# Mutational analysis of a minibinder against a Rieske domain

The site on this alphaproteobacterial Rieske domain-containing protein posed a mixed chemical problem. Built mostly from loops, it placed aromatic rings and prolines among charged side chains and exposed backbone groups. A binder had to cover the nonpolar surface without burying polar groups that lacked partners. Every structure and binding outcome described here was predicted by computation, and none was measured.

Target sequence: MAIPEREEILVGDAAELVEGKFKIIKQGTLNIGVTRLRDGTIRAVRNRCPHKGAAICKGIIGGTWPPSAPGDLAYDREGEILVCPWHGFEYDLKTGDELYRKVPTRLRFYEVIERERKIYLLVARGAADTQDSDASAA

Starting binder, a helical protein of 90 residues: QYELSKEEFIEIFKAVSGKGIFGLEEIDPSNIVRVIFMKEGLTFNRRVEKKMLKKIYKVYSESKGKTAEEVLEILQRELKEPLEEALEAQ

In silico complex, binder last:
Amino acid sequence: MAIPEREEILVGDAAELVEGKFKIIKQGTLNIGVTRLRDGTIRAVRNRCPHKGAAICKGIIGGTWPPSAPGDLAYDREGEILVCPWHGFEYDLKTGDELYRKVPTRLRFYEVIERERKIYLLVARGAADTQDSDASAA
Amino acid sequence: QYELSKEEFIEIFKAVSGKGIFGLEEIDPSNIVRVIFMKEGLTFNRRVEKKMLKKIYKVYSESKGKTAEEVLEILQRELKEPLEEALEAQ
Repeated sequence: MAIPEREEILVGDAAELVEGKFKIIKQGTLNIGVTRLRDGTIRAVRNRCPHKGAAICKGIIGGTWPPSAPGDLAYDREGEILVCPWHGFEYDLKTGDELYRKVPTRLRFYEVIERERKIYLLVARGAADTQDSDASAA
Repeated sequence: QYELSKEEFIEIFKAVSGKGIFGLEEIDPSNIVRVIFMKEGLTFNRRVEKKMLKKIYKVYSESKGKTAEEVLEILQRELKEPLEEALEAQ
């Protein structure tokens, strides 16, 4: 039997994932935020902003105000946009792409499995148990 | 009662615009509003956000000939009321 390249990490019960909030998984080298989108999709995001490395999952899940003339401002896409807490960069949680940039950066997503009302992350083998953090109790 | 420091405004504007608030047509002022709410722990309020965005766009449209410092001072004054409104709403 071949050794799998990836392993599953239990996130928790599917009911724990609510819209607009991240459940944070910190284990080994992993720092991942897991949330549920309004359409029911579960999204797992590396908790590091592509711009300057902020803990982006401390930001906001909300909508966006597309660039427009002031009289045409319209709020759109509620629940679909992750906003970085440091500089306010906006990312599409469906695609990972940064909004409104000619050369966008992109979120790193992790694959998610839902089975029997539990949620699992698929990660590279050993990612959860490489180096112990110095604050192993944290 | 709430007040952002001048340095906080400067940091936010530099991050959003890269070089300042003039001449970067692709900068989205909503980044500024969102960062202010997050840094200040304010509950998001679409009405207040829209009010702040309108004020920012208006200041930008009237900024020709002003220094970045002058623009920042105007923004600090203009955004005080909506920020107080957001605080009262939570």

Each variant was made from the working design, the best obtained up to that point, and compared with it. All mutations were in the binder, and target residues are identified as such.

## E26R

Glu26, in helix 2, had no steady contact with the target. Once E26R was in the sequence, predicted affinity was about the same. Arg26 formed a salt bridge with target Glu98, rested against target Arg101 and made a backbone hydrogen bond with it. Repulsion between the arginines may have offset these gains, and the starting design was kept.

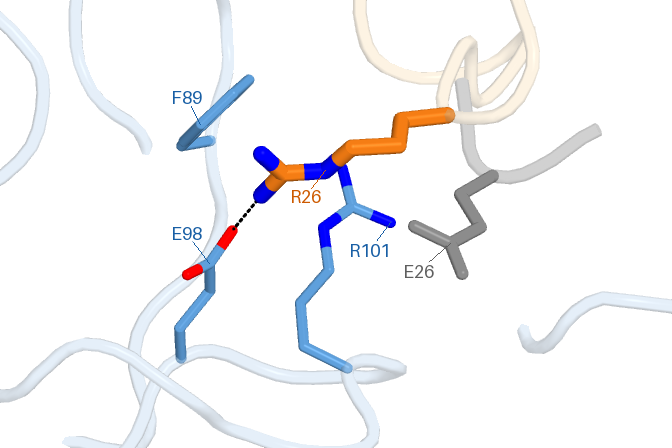
E26R near target Phe89, Glu98 and Arg101, with the old binder laid onto the new pose, the old side chain gray, the new one orange and target residues blue. The close-ups each come from a single predicted structure, whose polar contacts are dashed; a bond that most other predictions lack is treated as absent in the text.

## M38F

Met38, in helix 2, lay against target Cys84 and Pro85. There was reason to expect that M38F made binding stronger. Phe38 kept those contacts and also reached target Gly59 and Ile60, probably because a broad, rigid ring covered this nonpolar patch better than a flexible chain. The variant became the working design.

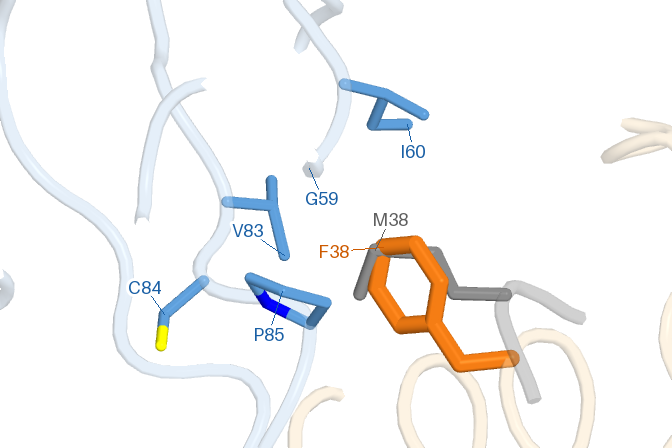
M38F beside target Gly59, Ile60, Val83, Cys84 and Pro85.

## F44Y, R46V and K50I

Phe44, in a loop, touched target Ile60. In helix 3, Arg46 met target Tyr75, and Lys50 met target Trp65 and Leu73. Together, F44Y, R46V and K50I were predicted to impair binding severely. No reliable pose emerged, so the cause could not be located, although β-branched residues may have suited the helix poorly. The variant was discarded.

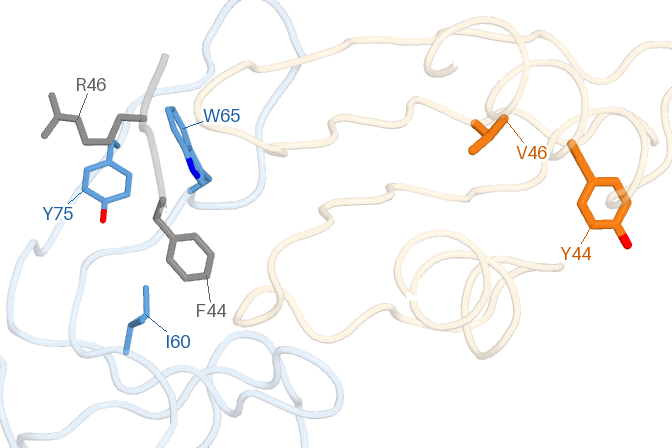
R46V and F44Y near target Ile60, Trp65 and Tyr75, with the variant laid onto the earlier design's pose.

## E26R in the Phe38 background

In the working design, Glu26 only grazed target Arg101. Here the computed effect of E26R was unfavorable. Arg26 hydrogen-bonded to the backbone of target Tyr100 but remained near target Arg101, now without the salt bridge, and binder Phe38 lost target Cys84. The repulsion was plausibly less well compensated than before. Glu26 was retained.

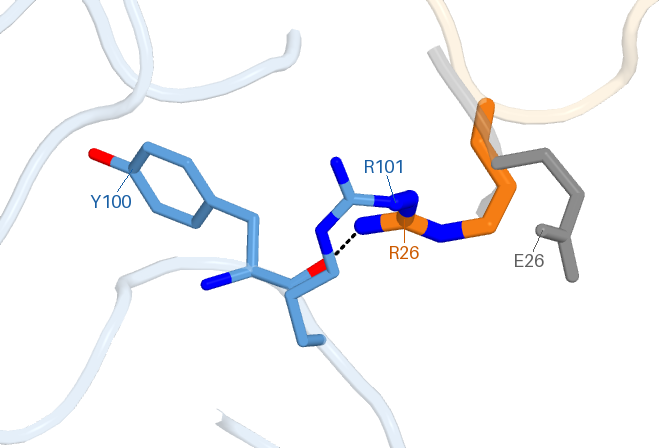
E26R beside target Tyr100 and Arg101.

## A15G, F22D and I56L

Ala15, in helix 1, brushed target His87, while Phe22 in a loop and Ile56 in helix 3 had no stable target contacts. The variant with A15G, F22D and I56L was expected to bind more tightly than the working design. Gly15 lightly touched target His51 and His87, and the other positions stayed clear. These contacts did not explain the gain, and all three mutations were carried forward together.

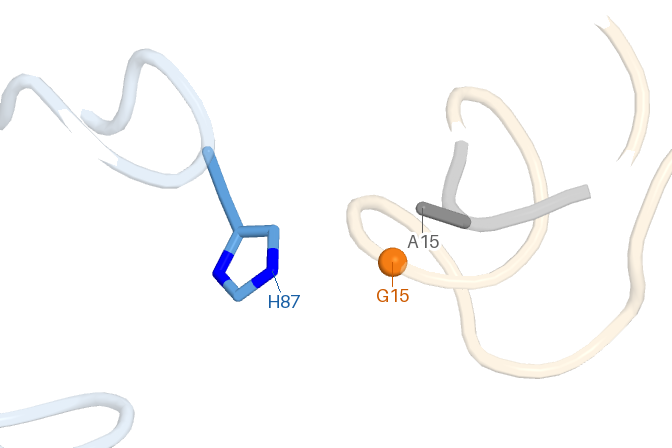
A15G beside target His87.

## I10E, E26N and F38M

Ile10, in helix 1, made no steady target contact, and Glu26 grazed target Arg101. Phe38 now covered target Gly59, Ile60, Val83, Cys84 and Pro85. With I10E, E26N and F38M in place, modelled affinity was lower. Glu10 and Asn26 did not engage the target, and Met38 retained only target Ile60 and Pro85. Reduced coverage was a likely contributor, consistent with the M38F result. The set was dropped.

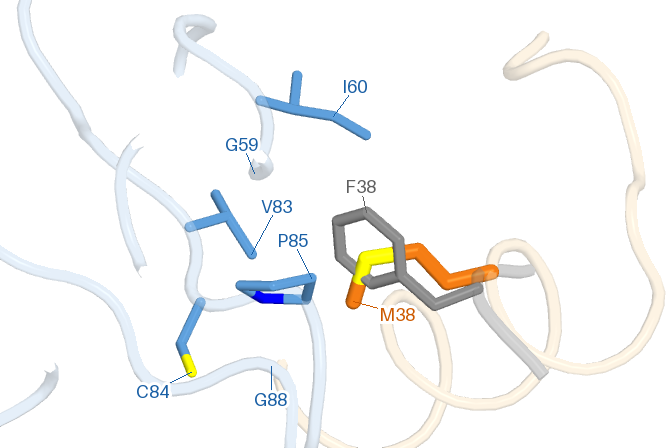
F38M beside target Gly59, Ile60, Val83, Cys84, Pro85 and Gly88.

## V16I, N31Y and F44M

Val16, in helix 1, skimmed target His87 and Phe89. Asn31, in helix 2, lightly touched these and target Gly88 and Arg101, while Phe44 rested on target Ile60. V16I, N31Y and F44M together were expected to weaken binding.

Ile16 nevertheless packed against target Phe89, Met44 kept target Ile60, and binder Arg34 gained target Gly88. Tyr31 lay along target Gly88, Phe89 and Glu90, hydrogen-bonding to target Glu98 and the Leu99 backbone. The richer interface left the decline unexplained, and the variant was not adopted.

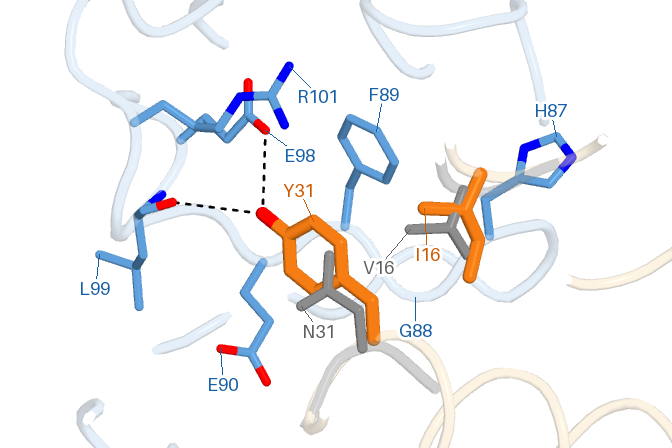
N31Y and V16I among target His87, Gly88, Phe89, Glu90, Glu98, Leu99 and Arg101.

## L53K

Leu53, in helix 3, sat against target Trp65. L53K was predicted to impair binding greatly. Lys53 contacted target Trp65 and Leu73 and hydrogen-bonded to the Trp65 backbone, but this probably did not repay the cost of desolvating a charge on a nonpolar surface. Leu53 was kept.

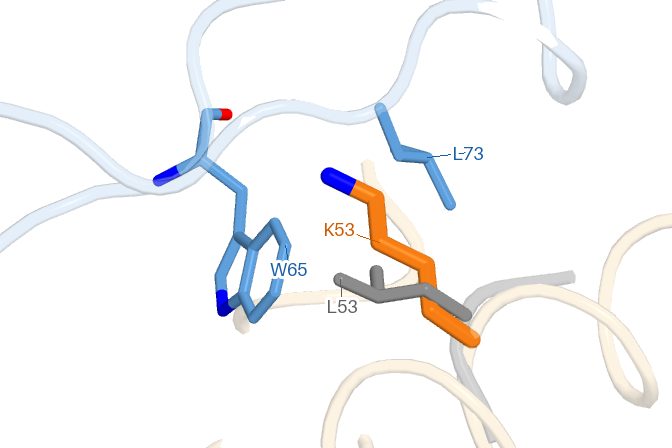
L53K beside target Trp65 and Leu73.

## P29L, K54E and V71I

Pro29 in helix 2 and Val71 in helix 4 had no persistent target contacts, and Lys54 in helix 3 grazed target Leu73. The computed effect of P29L, K54E and V71I was strongly favorable.

Leu29 and Ile71 stayed off the interface, and Glu54 only brushed target Pro70 and Leu73. Elsewhere, binder Asp28 gained a salt bridge with target Arg101, and binder Asn31 settled against target Gly88. Removing the proline may have let this part of helix 2 seat better, but no variant isolated that mutation. All three entered the working design.

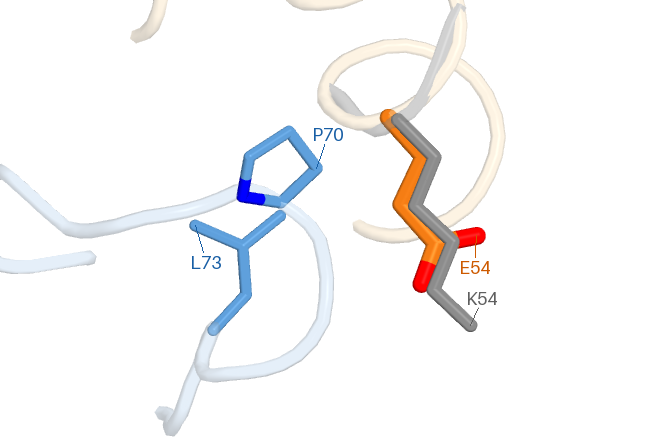
K54E beside target Pro70 and Leu73.

## V35I, F38L and E49R

Val35, in helix 2, touched target His87, and Phe38 covered its nonpolar patch. Glu49, in helix 3, both packed against target Trp65 and hydrogen-bonded to it. The variant with V35I, F38L and E49R was expected to bind far less tightly. It gave no dependable pose and was rejected. Losing the ring or reversing the charge could each have contributed.

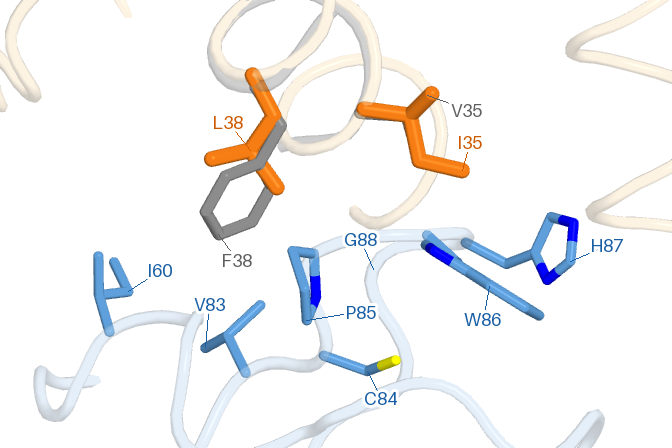
F38L and V35I near target Ile60, Val83, Cys84, Pro85, Trp86, His87 and Gly88, with the variant laid onto the earlier design's pose.

## G15A, D28E and R46Q

Gly15 grazed target His51 and His87, and Asp28 paired with target Arg101. Arg46 by now lay against target Trp65 and Tyr75 and formed a salt bridge with target Glu78. Once G15A, D28E and R46Q were introduced, predicted affinity fell. Ala15 and Glu28 preserved the earlier contacts, whereas Gln46 kept the aromatic packing but lost the salt bridge. That loss was a plausible, though not isolated, cause. The working design stood.

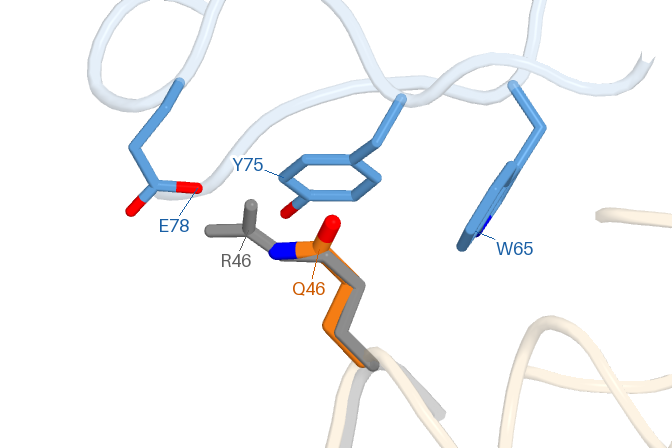
R46Q beside target Trp65, Tyr75 and Glu78.

## R46L

Arg46 linked target Trp65, Tyr75 and Glu78. There was reason to expect that R46L made binding much weaker. Leu46 held no steady contact and the pose shifted. Binder Asn31 lost its hydrogen bonds to target Arg101 and the Gly88 backbone, and binder Phe38 lost target Val83. Arginine's reach and charge apparently helped orient the whole binder, and it was retained.

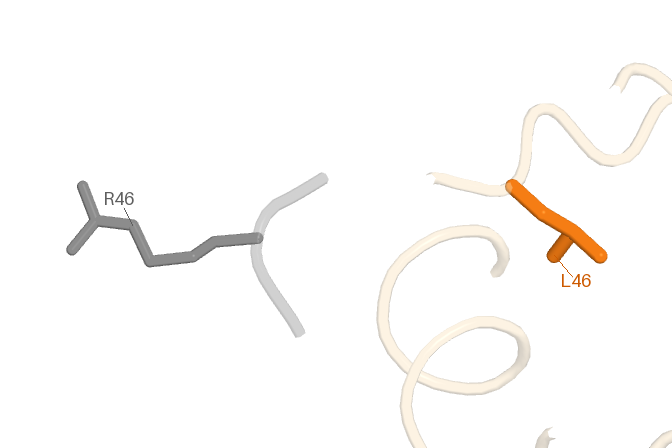
R46L, with the old binder laid onto the new pose and no target residue close enough to draw.

## R34K, F38L and E54P

Arg34, in helix 2, touched target Val83, hydrogen-bonded to the target Gly63 backbone and paired with target Glu90. Phe38 covered its patch, and Glu54 brushed target Pro70 and Leu73. R34K, F38L and E54P were jointly predicted to damage binding severely, and no trustworthy pose was found. Lysine's more limited hydrogen bonding, the missing ring and a proline within helix 3 were all possible causes. None of the mutations was kept.

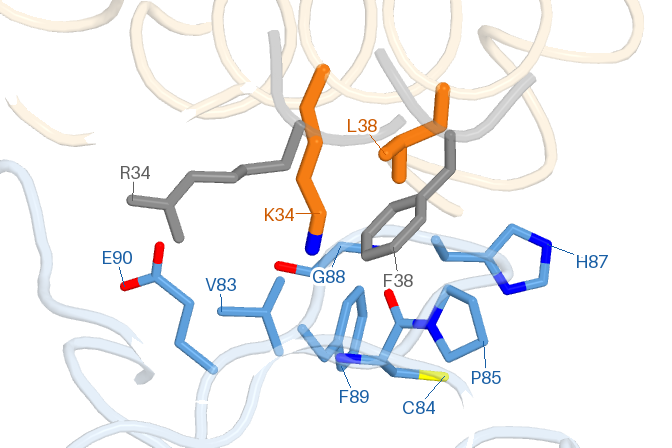
R34K and F38L near target Val83, Cys84, Pro85, His87, Gly88, Phe89 and Glu90, with the variant laid onto the earlier design's pose.

## F38I, E54L and Q76K

Phe38 spanned target Gly59, Ile60 and Val83 through Pro85, Glu54 skimmed target Pro70 and Leu73, and Gln76 in helix 4 made no steady contact. The modelled effect of F38I, E54L and Q76K was strongly unfavorable. Leu54 packed against target Pro70 and Leu73, and Lys76 stayed clear, but Ile38 reached only target Pro85. The uncovered patch probably outweighed the new packing, and the set was discarded.

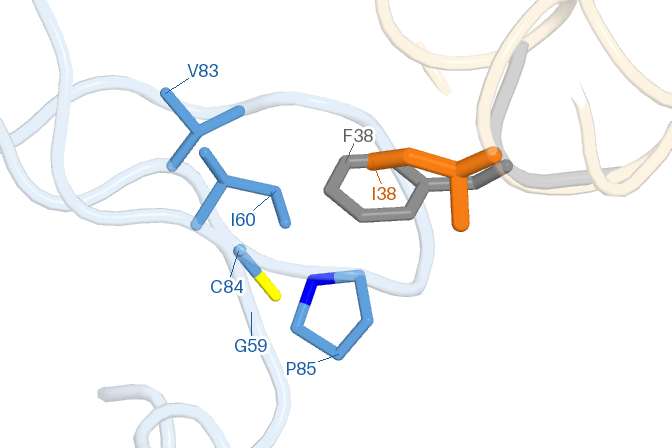
F38I beside target Gly59, Ile60, Val83, Cys84 and Pro85.

## G15N, F44V and K50F

Gly15 lightly touched target His51 and His87, Phe44 met target Ile60, and Lys50 lay against target Trp65. The variant with G15N, F44V and K50F was expected to bind much less tightly. Asn15 packed against target His87, Val44 kept target Ile60, and Phe50 contacted target Trp65 and Leu73. The contacts offered no clear explanation, and the working design was unchanged.

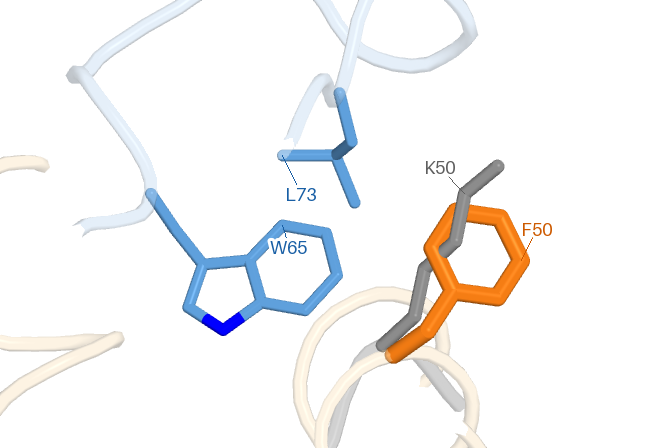
K50F beside target Trp65 and Leu73.

## V35H

Val35 rested against target His87. With V35H in the sequence, computed affinity was lower. His35 touched target Trp86 and His87 and hydrogen-bonded to the Trp86 backbone, while binder Asn31 gained target Phe89. Burying a larger, polar ring may have cost more than these contacts returned. Val35 was kept.

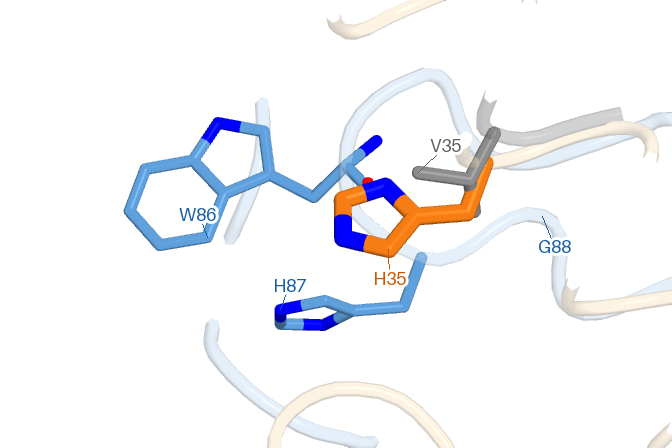
V35H beside target Trp86, His87 and Gly88.

## E49R

Glu49 packed against target Trp65 and hydrogen-bonded to it. E49R alone was expected to make binding far weaker, and no reliable pose was obtained. Arginine probably could not replace the carboxylate as a hydrogen-bond acceptor. This mutation could by itself have accounted for the earlier result with V35I and F38L, and it was not adopted.

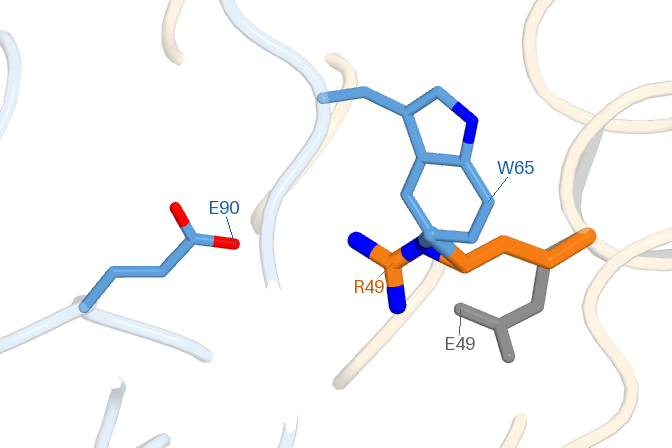
E49R near target Trp65 and Glu90, with the old and new side chains shown.

## The resulting design

The best design carried A15G, F22D, P29L, M38F, K54E, I56L and V71I. It was predicted to bind far better than the starting design, with a confidently modelled interface.

Final sequence: QYELSKEEFIEIFKGVSGKGIDGLEEIDLSNIVRVIFFKEGLTFNRRVEKKMLEKLYKVYSESKGKTAEEILEILQRELKEPLEEALEAQ

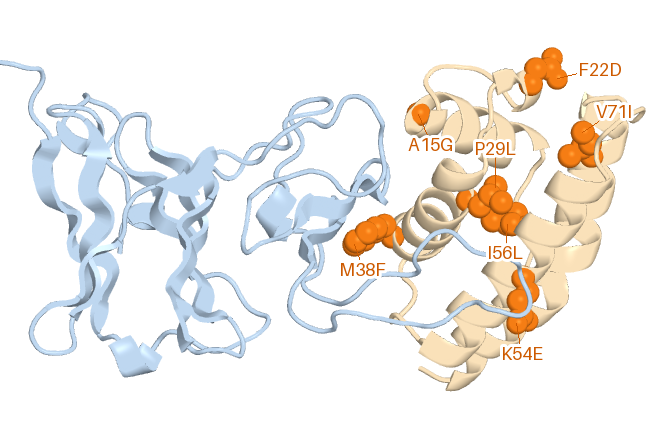
The whole final complex, with the target pale blue, the binder pale orange and side chains that differ from the start as orange spheres.

## What the predictions favored

Helices 2 and 3 of the binder carried most of the interface. In helix 2, the predictions favored an aromatic ring at position 38, over the target patch from Gly59 and Ile60 to Pro85, and a small nonpolar residue at 35, against target His87. Around these, the best design placed Ile27, Asp28 and Asn31 at target Arg101, with Arg34 linking target Gly63 and Glu90. In the following loop, Phe44 covered target Ile60.

Helix 3 gathered around target Trp65. The predictions favored a long cationic side chain at 46 that reached target Glu78, a hydrogen-bond acceptor at 49 and a nonpolar residue at 53. Binder Lys50 and Tyr57 completed this face, the latter against target Pro70 and Leu73.

The predictions argued against shortening binder Arg46, placing positive charge at 49 or 53, putting histidine at 35, or adding arginine at 26 beside target Arg101. Aliphatic replacements at 38 also fared poorly, though always alongside other mutations. Added contacts alone were an unreliable guide, particularly when they brought a charged or polar group onto nonpolar surface.